Engineer: The nanobody covers a mostly helical surface, where acidic side chains surround a hydrophobic patch. What is the target?

Analyst: A response regulator from Methanobrevibacter, possibly just one domain of it. Every structure and binding effect discussed here comes from computation rather than measurement.

Engineer: The target sequence is: MNERILIVEDEAITALDLKYSLEELGYEIVDTVDTGQAAIDTAAEKTPDVVLMDIKLKGDMEGIEAAEVISEWHIPIIYLTANTDAATFEKSNIKGSYGFVSKPYDINKLDKTLKITINRARLEEKKLNDASGFTK

The starting nanobody is: EVQLVESGGGQVETGGSLRLSCQASGSDFSVLTLAWFRQRPGKEREFVATISSIDGTTTYGSSVKGRFTISRDNAKSTVYLQMNSLKPEDTAVYYCYATNFKDKSWGQGTQVTVSS

Backbone model:
């Protein structure tokens, strides 16, 4: 499996646990960052297939705000949250494919969510490319 | 392939203003999401501002919010960065960035130097 993941998590132990668990499943972790600003910078530079994004991050930029920017670049987001509060999600302006995974993480549920979210993003990209005539 | 050419850089005193321009060619400008990044001396390239191709929504990096404004003029295939209240910390090479469904392109950069 060659899917490339950017992890955005401000708790270092959690980030390392995610990295090692996902690498064991065959994913490539392109980087682990701990702020929304760094997530945007790294997504532009390394172009991951998906971003695992903690909703609450340290610093001035929240995970939701960073995800809104990154989603404009056709990179899907999976939110990591202690709850799946519908009100928090309804405030977001996320474009394209996205998913949720609750903390504490179930690695098998995370793996399934990753595969579904990436596949949806690829189908959307193909559909948009076909409609635009861009593929040639 | 999208080609991006930045202009408008230069030297300015603290508290001054500059307007950067980035002209795009080689693709339909109206579908491009456009952004500015900068690379300060000794640092990695960092996000400054972006403007959506879909609804024109703008988002800014925390260090420039309230001082910089991104805008686009589709008729001129140009994206702008209005930089006000400049600080020495804003000294950097500023890069234009464009993306669509498949392609991502960077400009060559324009130098901005803010003197104290």
């Amino acid at each position: 499996m060659n899917e490339r993941i950017l992890i955005v998590e401000d708790e270092a132990i959690t980030a390392l646990d995610l990295k090692y668990s996902l690498e064991e499943l065959g994913y490539e972790i392109v980087d682990t960052v701990d702020t929304g600003q760094a997530a945007i910078d790294t997504a532009a530079e390394k172009t991951p297939d998906v971003v695992l994004m903690d909703i609450k991050l340290k610093g001035d930029m929240e995970g939701i705000e960073a995800a809104e920017v990154i989603s404009e670049w056709h990179i899907p987001i999976i939110y990591l949250t202690a709850n799946t509060d519908a009100a928090t999600f309804e405030k977001s302006n996320i474009k394209g494919s996205y998913g949720f995974v609750s903390k504490p993480y179930d690695i098998n549920k995370l793996d399934k969510t990753l595969k579904i979210t990436i596949n949806r993003a690829r189908l959307e990209e193909k559909k948009l490319n076909d409609a635009s005539g861009f593929t040639k | 392939e999208v080609q991006l050419v930045e202009s408008g850089g230069g030297q300015v005193e603290t508290g001054g203003s500059l307007r950067l321009s980035c002209q795009a060619s080689g693709s339909d400008f109206s579908v491009l999401t456009l952004a500015w990044f900068r690379q300060r001396p000794g640092k990695e390239r960092e996000f400054v501002a972006t403007i959506s191709s879909i609804d024109g929504t703008t988002t800014y990096g925390s260090s420039v919010k309230g001082r910089f404004t991104i805008s686009r003029d589709n008729a001129k295939s140009t994206v702008y960065l209005q930089m006000n209240s400049l600080k020495p910390e804003d000294t950097a090479v500023y890069y234009c960035y464009a993306t669509n469904f498949k392609d991502k392109s960077w400009g060559q950069g324009t130098q901005v130097t803010v003197s104290s």

Numbering runs sequentially along each chain, with no antibody scheme. How do the two meet?

Analyst: The binder's Phe37, Tyr97 and Thr99 rest against the target's Trp73, and its Phe47 covers the target's Ile40 and Val69. Nearby, binder Arg45 forms a salt bridge with target Glu45.

Engineer: What does N100H do in CDR3?

Analyst: The modelled interaction gets stronger, making this the current lead. The binder's Asn100 only grazes the target's His74 and Phe134, and histidine only grazes Asn129, which explains little. The benefit may be indirect, since binder Lys104 gains a hydrogen bond to target Thr47.

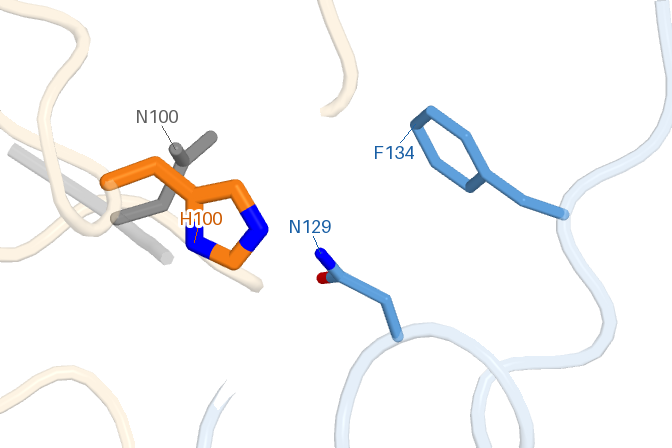
N100H is shown with the old side chain in gray, the new one in orange, and target residues Asn129 and Phe134 in blue. Dashes in these pictures mark polar contacts in a single prediction; the text counts only contacts that most of the models share.

Engineer: And T33N+K102R, in CDR1 and CDR3?

Analyst: The pair is predicted to boost binding, and both mutations carry forward. Thr33 hardly reaches the target's Glu72 and Trp73, whereas Asn33 hydrogen-bonds to the backbone of Glu72. Arg102, like the lysine before it, sits near the target's positive Arg122, but adds a salt bridge and a backbone hydrogen bond with Glu125. Either new polar attachment could account for the gain.

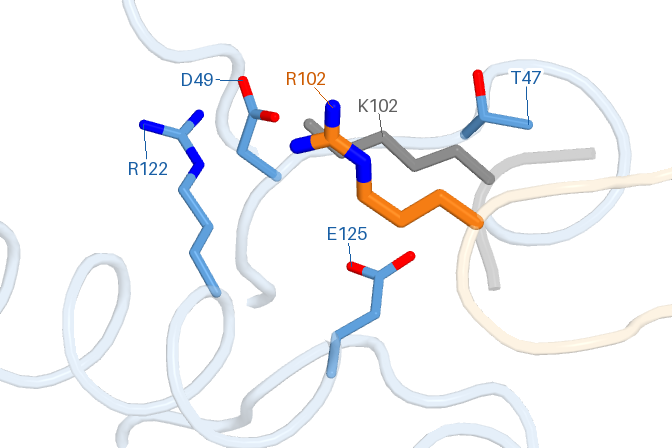
K102R is shown with target residues Thr47, Asp49, Arg122 and Glu125.

Engineer: What about Y97G+R102K, both in CDR3?

Analyst: That is computed to be highly unfavorable, so the current lead stays. No reliable binding arrangement emerges, leaving no new contacts to inspect. Glycine removes the ring lying against the target's Ala44 and Trp73, while lysine replaces the arginine that engages Glu125. This variant alone cannot separate their effects.

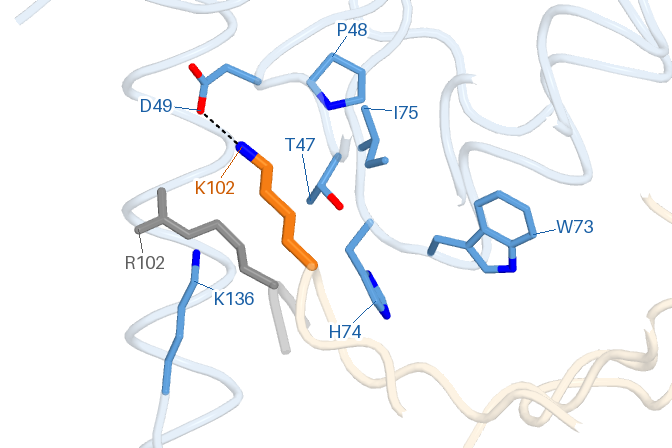
R102K is shown with target residues including Thr47, Asp49, Trp73 and His74.

Engineer: How does T99L+K104R fare, in the same loop?

Analyst: It is expected to enhance affinity greatly and becomes the current lead. Leu99 keeps threonine's contact with the target's Trp73, offering that ring a more hydrophobic partner. Arg104 still lies against target Thr47, and adds a salt bridge to Glu45 and a hydrogen bond to its backbone. Both changes plausibly contribute.

The surroundings adjust too. Binder Asn33 trades its hydrogen bond to Glu72 for contact with Trp73, and binder Phe37 and Arg45 gain packing against the target's Ile40 and Asp41, respectively. Binder Phe47 loses its backbone hydrogen bond to Asp41, and Thr50 leaves Val69.

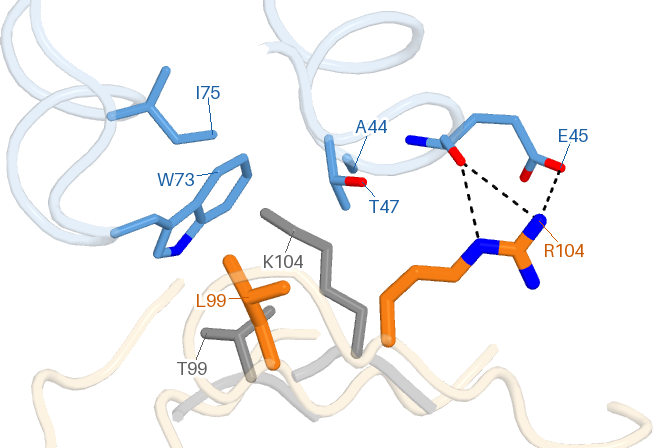
K104R and T99L are shown with target residues Ala44, Glu45, Thr47, Trp73 and Ile75.

Engineer: What happens with Y97N alone?

Analyst: The modelled interaction gets much weaker, and the mutation is dropped. In the current lead, Tyr97 lies against the target's Ala44 and hydrogen-bonds to its backbone. With asparagine, the binder cannot be placed with any certainty. A short amide probably provides neither the ring's surface nor the hydroxyl's reach.

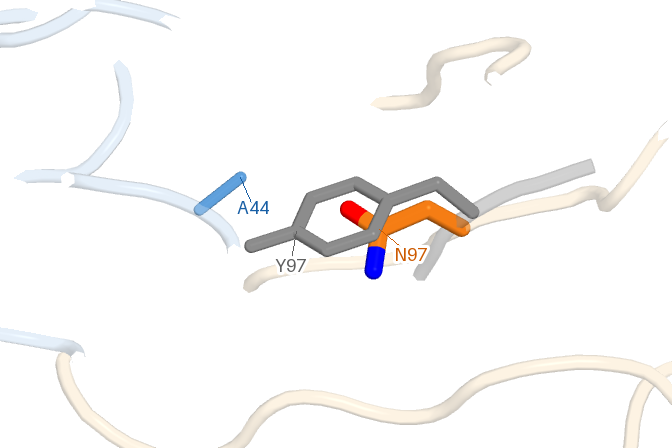
Y97N is shown with target residue Ala44.

Engineer: And N33Y, back in CDR1?

Analyst: It is predicted to diminish binding sharply, so Asn33 remains. Asparagine fits against the target's Trp73, while the tyrosine variant has no dependable docked structure. The larger ring may simply lack room there.

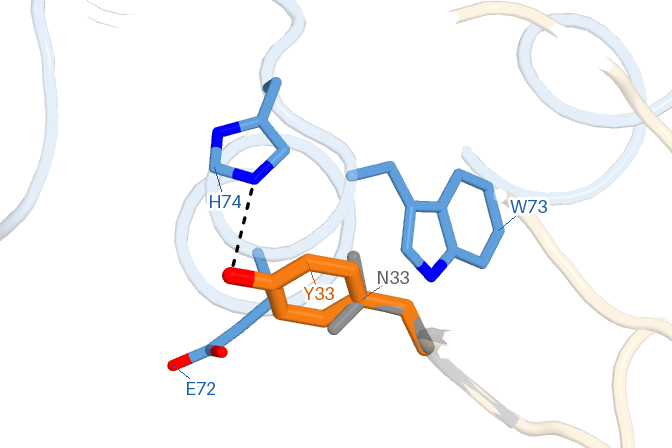
N33Y is shown with target residues Glu72, Trp73 and His74.

Engineer: What comes of S27R+F101K, in CDR1 and CDR3?

Analyst: Predicted binding is essentially unchanged, and the current lead holds. Neither serine nor arginine at binder position 27 makes lasting contact. Phe101 nestles against the target's Glu125, Leu128 and Asn129, whereas lysine just brushes Glu125 and Asn129. That packing seems dispensable, although added positive charge near an acidic target might offset its loss.

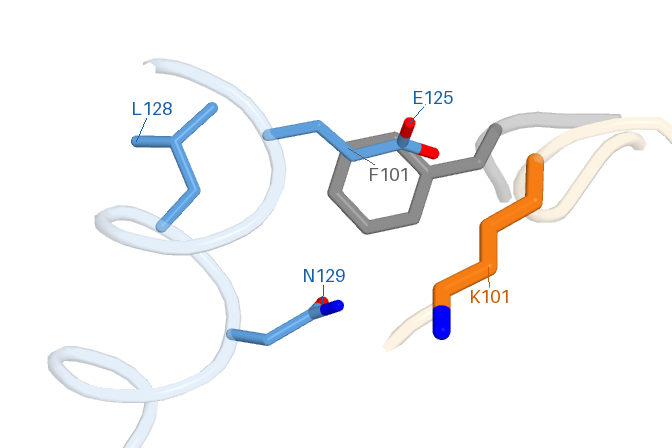
F101K is shown with target residues Glu125, Leu128 and Asn129.

Engineer: How about D28I+T50D, in CDR1 and CDR2?

Analyst: This variant is computed to be strongly unfavorable and is set aside. Asp28 only skims the target's Ser132, and isoleucine finds no stable partner. In the current lead, Thr50 touches and hydrogen-bonds to the target's Trp73. The variant binds in a different arrangement, with Asp50 contacting Leu16, forming a salt bridge with Lys19 and hydrogen-bonding to Tyr20. A carboxylate probably suits the original hydrophobic patch poorly, though D28I may share responsibility.

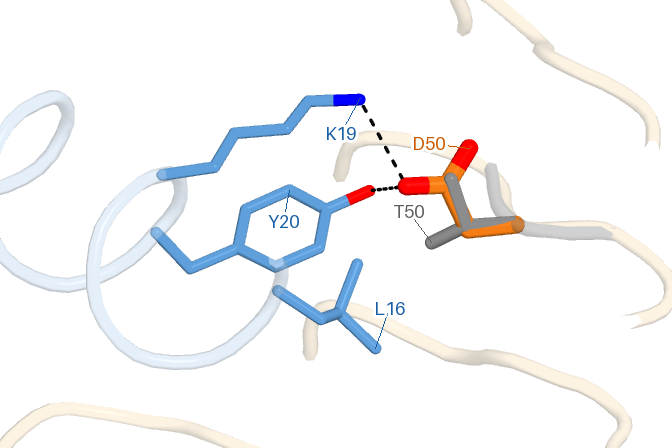
T50D is shown with target residues Leu16, Lys19 and Tyr20, with the old binder laid onto the new pose.

Engineer: What does S27A do by itself?

Analyst: The modelled interaction stays about level, so Ser27 is retained. Neither side chain holds a contact with the target, which fits a position outside the working interface.

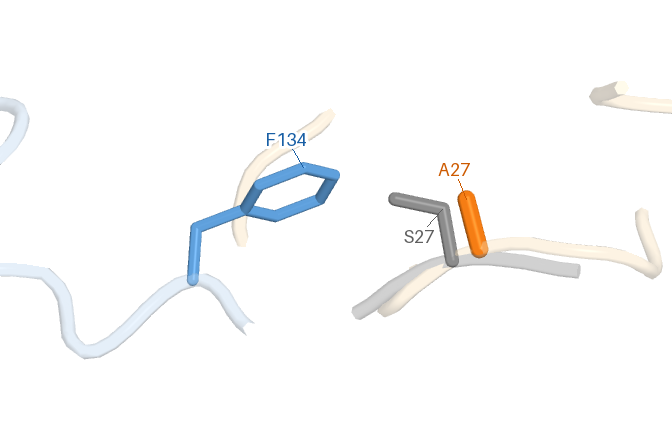
S27A is shown with target residue Phe134.

Engineer: And Y97I+R104V in CDR3?

Analyst: Together they are expected to reduce affinity severely, and neither is kept. The complex is too uncertain to read new contacts from. Isoleucine cannot reproduce Tyr97's hydrogen bond to the backbone of target Ala44, and valine cannot supply Arg104's salt bridge to Glu45. Hydrophobic bulk seems a poor substitute, but the individual costs are unknown.

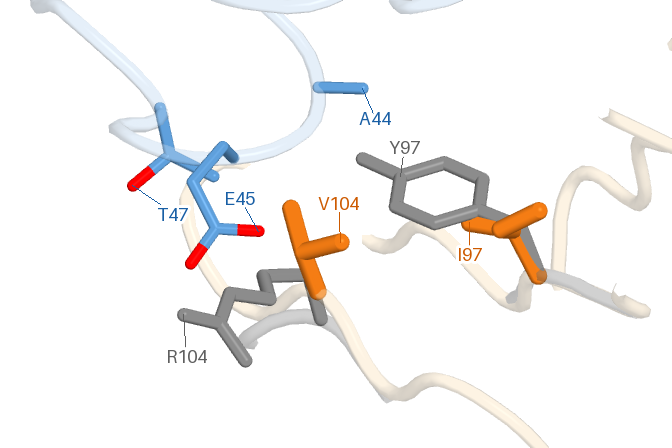
R104V and Y97I are shown with target residues Ala44, Glu45 and Thr47, with the variant laid onto the earlier design's pose.

Engineer: What about T58K+R102K, in CDR2 and CDR3?

Analyst: The computed effect is roughly neutral, leaving the current lead in place. Binder position 58 has no persistent contact with either side chain. Arg102 now touches the target's Thr47 and bridges to Asp49 and Glu125. Lysine keeps only the Asp49 bridge and sits near the positive Arg4. Its apparent tolerance points toward Y97G as the main problem in Y97G+R102K, although the background differs.

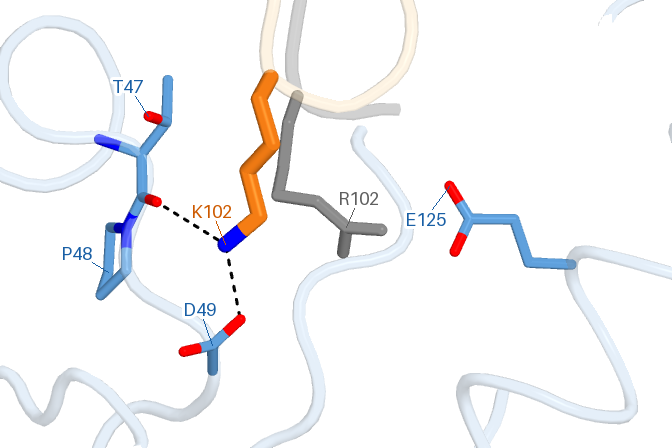
R102K is shown with target residues Thr47, Pro48, Asp49 and Glu125.

Engineer: And when the pairing is N33I+R102K?

Analyst: Expected affinity hardly moves, and the variant is not adopted. Ile33 meets the target's Trp73 as asparagine does, suggesting that size matters more than polarity there. Lys102 retains the Asp49 salt bridge and hydrogen-bonds to the backbone of target Pro48. Binder Ile54 loses contact with target His74, at no evident net cost.

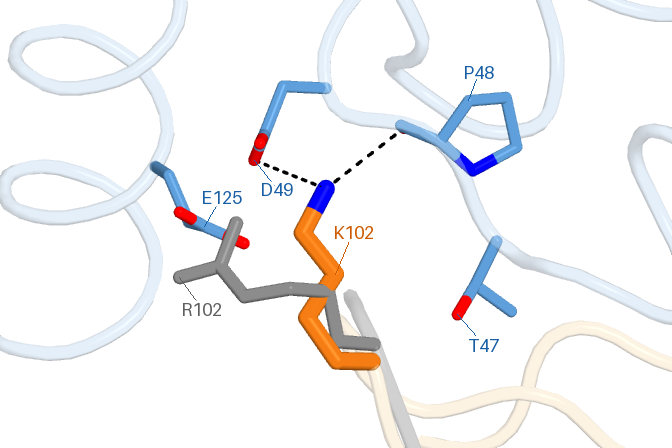
R102K is shown with target residues Thr47, Pro48, Asp49 and Glu125.

Engineer: How does S27K+L99Y turn out, in CDR1 and CDR3?

Analyst: The modelled interaction gets weaker, so both are discarded. Lys27 reaches the target's Phe134, where serine makes no regular contact. Tyr99 extends beyond leucine's partner, Trp73, to Thr47 and Ile75, and binder Phe101 picks up target His74. These added contacts do not explain the decline. Tyrosine may fit less comfortably, but its effect is not isolated.

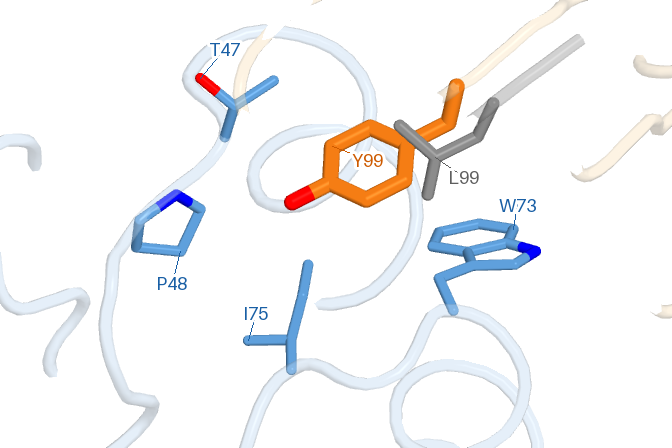
L99Y is shown with target residues Thr47, Pro48, Trp73 and Ile75.

Engineer: What does T50Y do in CDR2?

Analyst: It is predicted to diminish binding substantially, and Thr50 stays. Tyrosine spreads across the target's Val69, Glu72 and Trp73, hydrogen-bonding to Glu72 in place of threonine's bond to Trp73. The binder shifts, and its Arg45 loses both packing and a salt bridge with target Asp41. Binder Asn33 exchanges packing against Trp73 for backbone hydrogen bonds involving Glu72 and Trp73, while Ser27 reaches target Phe134. The bulky ring appears to push the binder out of its preferred seat.

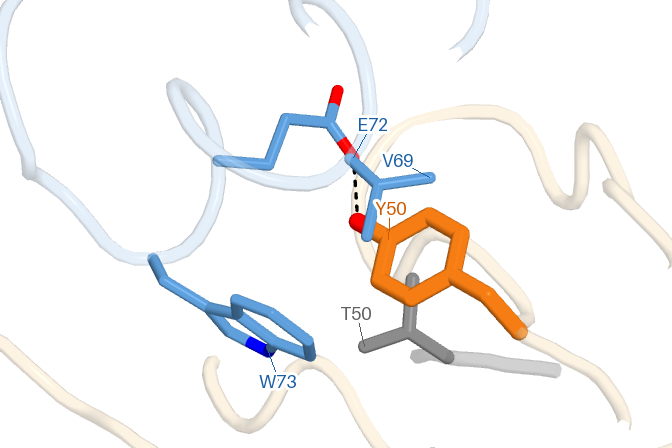
T50Y is shown with target residues Val69, Glu72 and Trp73.

Engineer: And V31L+Y97F, in CDR1 and CDR3?

Analyst: That combination is computed to be very unfavorable and is not carried forward. No trustworthy complex emerges. Val31 makes only glancing contact with the target's Ser132, while phenylalanine lacks the hydroxyl with which Tyr97 can bond to Ala44's backbone. That hydroxyl probably matters, though the larger Leu31 could also interfere.

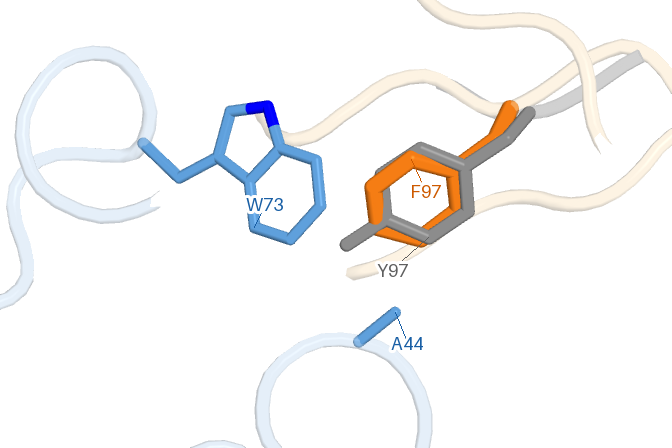
Y97F is shown with target residues Ala44 and Trp73.

Engineer: Which design is best overall?

Analyst: The one carrying T33N+T99L+N100H+K102R+K104R. It is predicted to bind far more strongly than the start, with a confidently modelled interface.

Its sequence is: EVQLVESGGGQVETGGSLRLSCQASGSDFSVLNLAWFRQRPGKEREFVATISSIDGTTTYGSSVKGRFTISRDNAKSTVYLQMNSLKPEDTAVYYCYALHFRDRSWGQGTQVTVSS

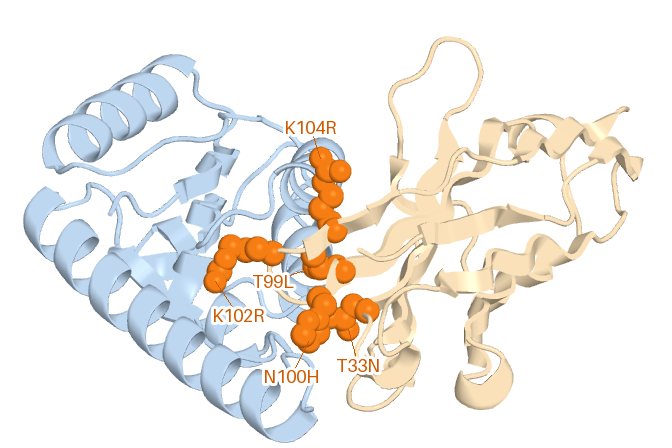
The final complex is shown with the target in pale blue, the binder in pale orange, and the side chains that differ from the start as orange spheres.

Engineer: So what does this target want from a binder?

Analyst: The predictions favor a close fit around the target's Trp73: a modest side chain, asparagine or isoleucine, at binder position 33, threonine at 50 and leucine at 99. Framework Phe37 and Phe47 cover the neighboring hydrophobic surface, though neither is varied. Tyr97 appears central, joining packing with a backbone hydrogen bond at target Ala44, and every variant replacing it fares much worse.

Around that core, they favor positive side chains facing the target's acids: binder Arg45 toward Asp41 and Glu45, Arg104 toward Glu45, and arginine or lysine at 102 toward Asp49. Binder positions 27, 58 and 101 look more forgiving. The predictions argue against tyrosine at 33 or 50 and, less certainly, against tyrosine at 99, an acid at 50 or removing the charge at 104.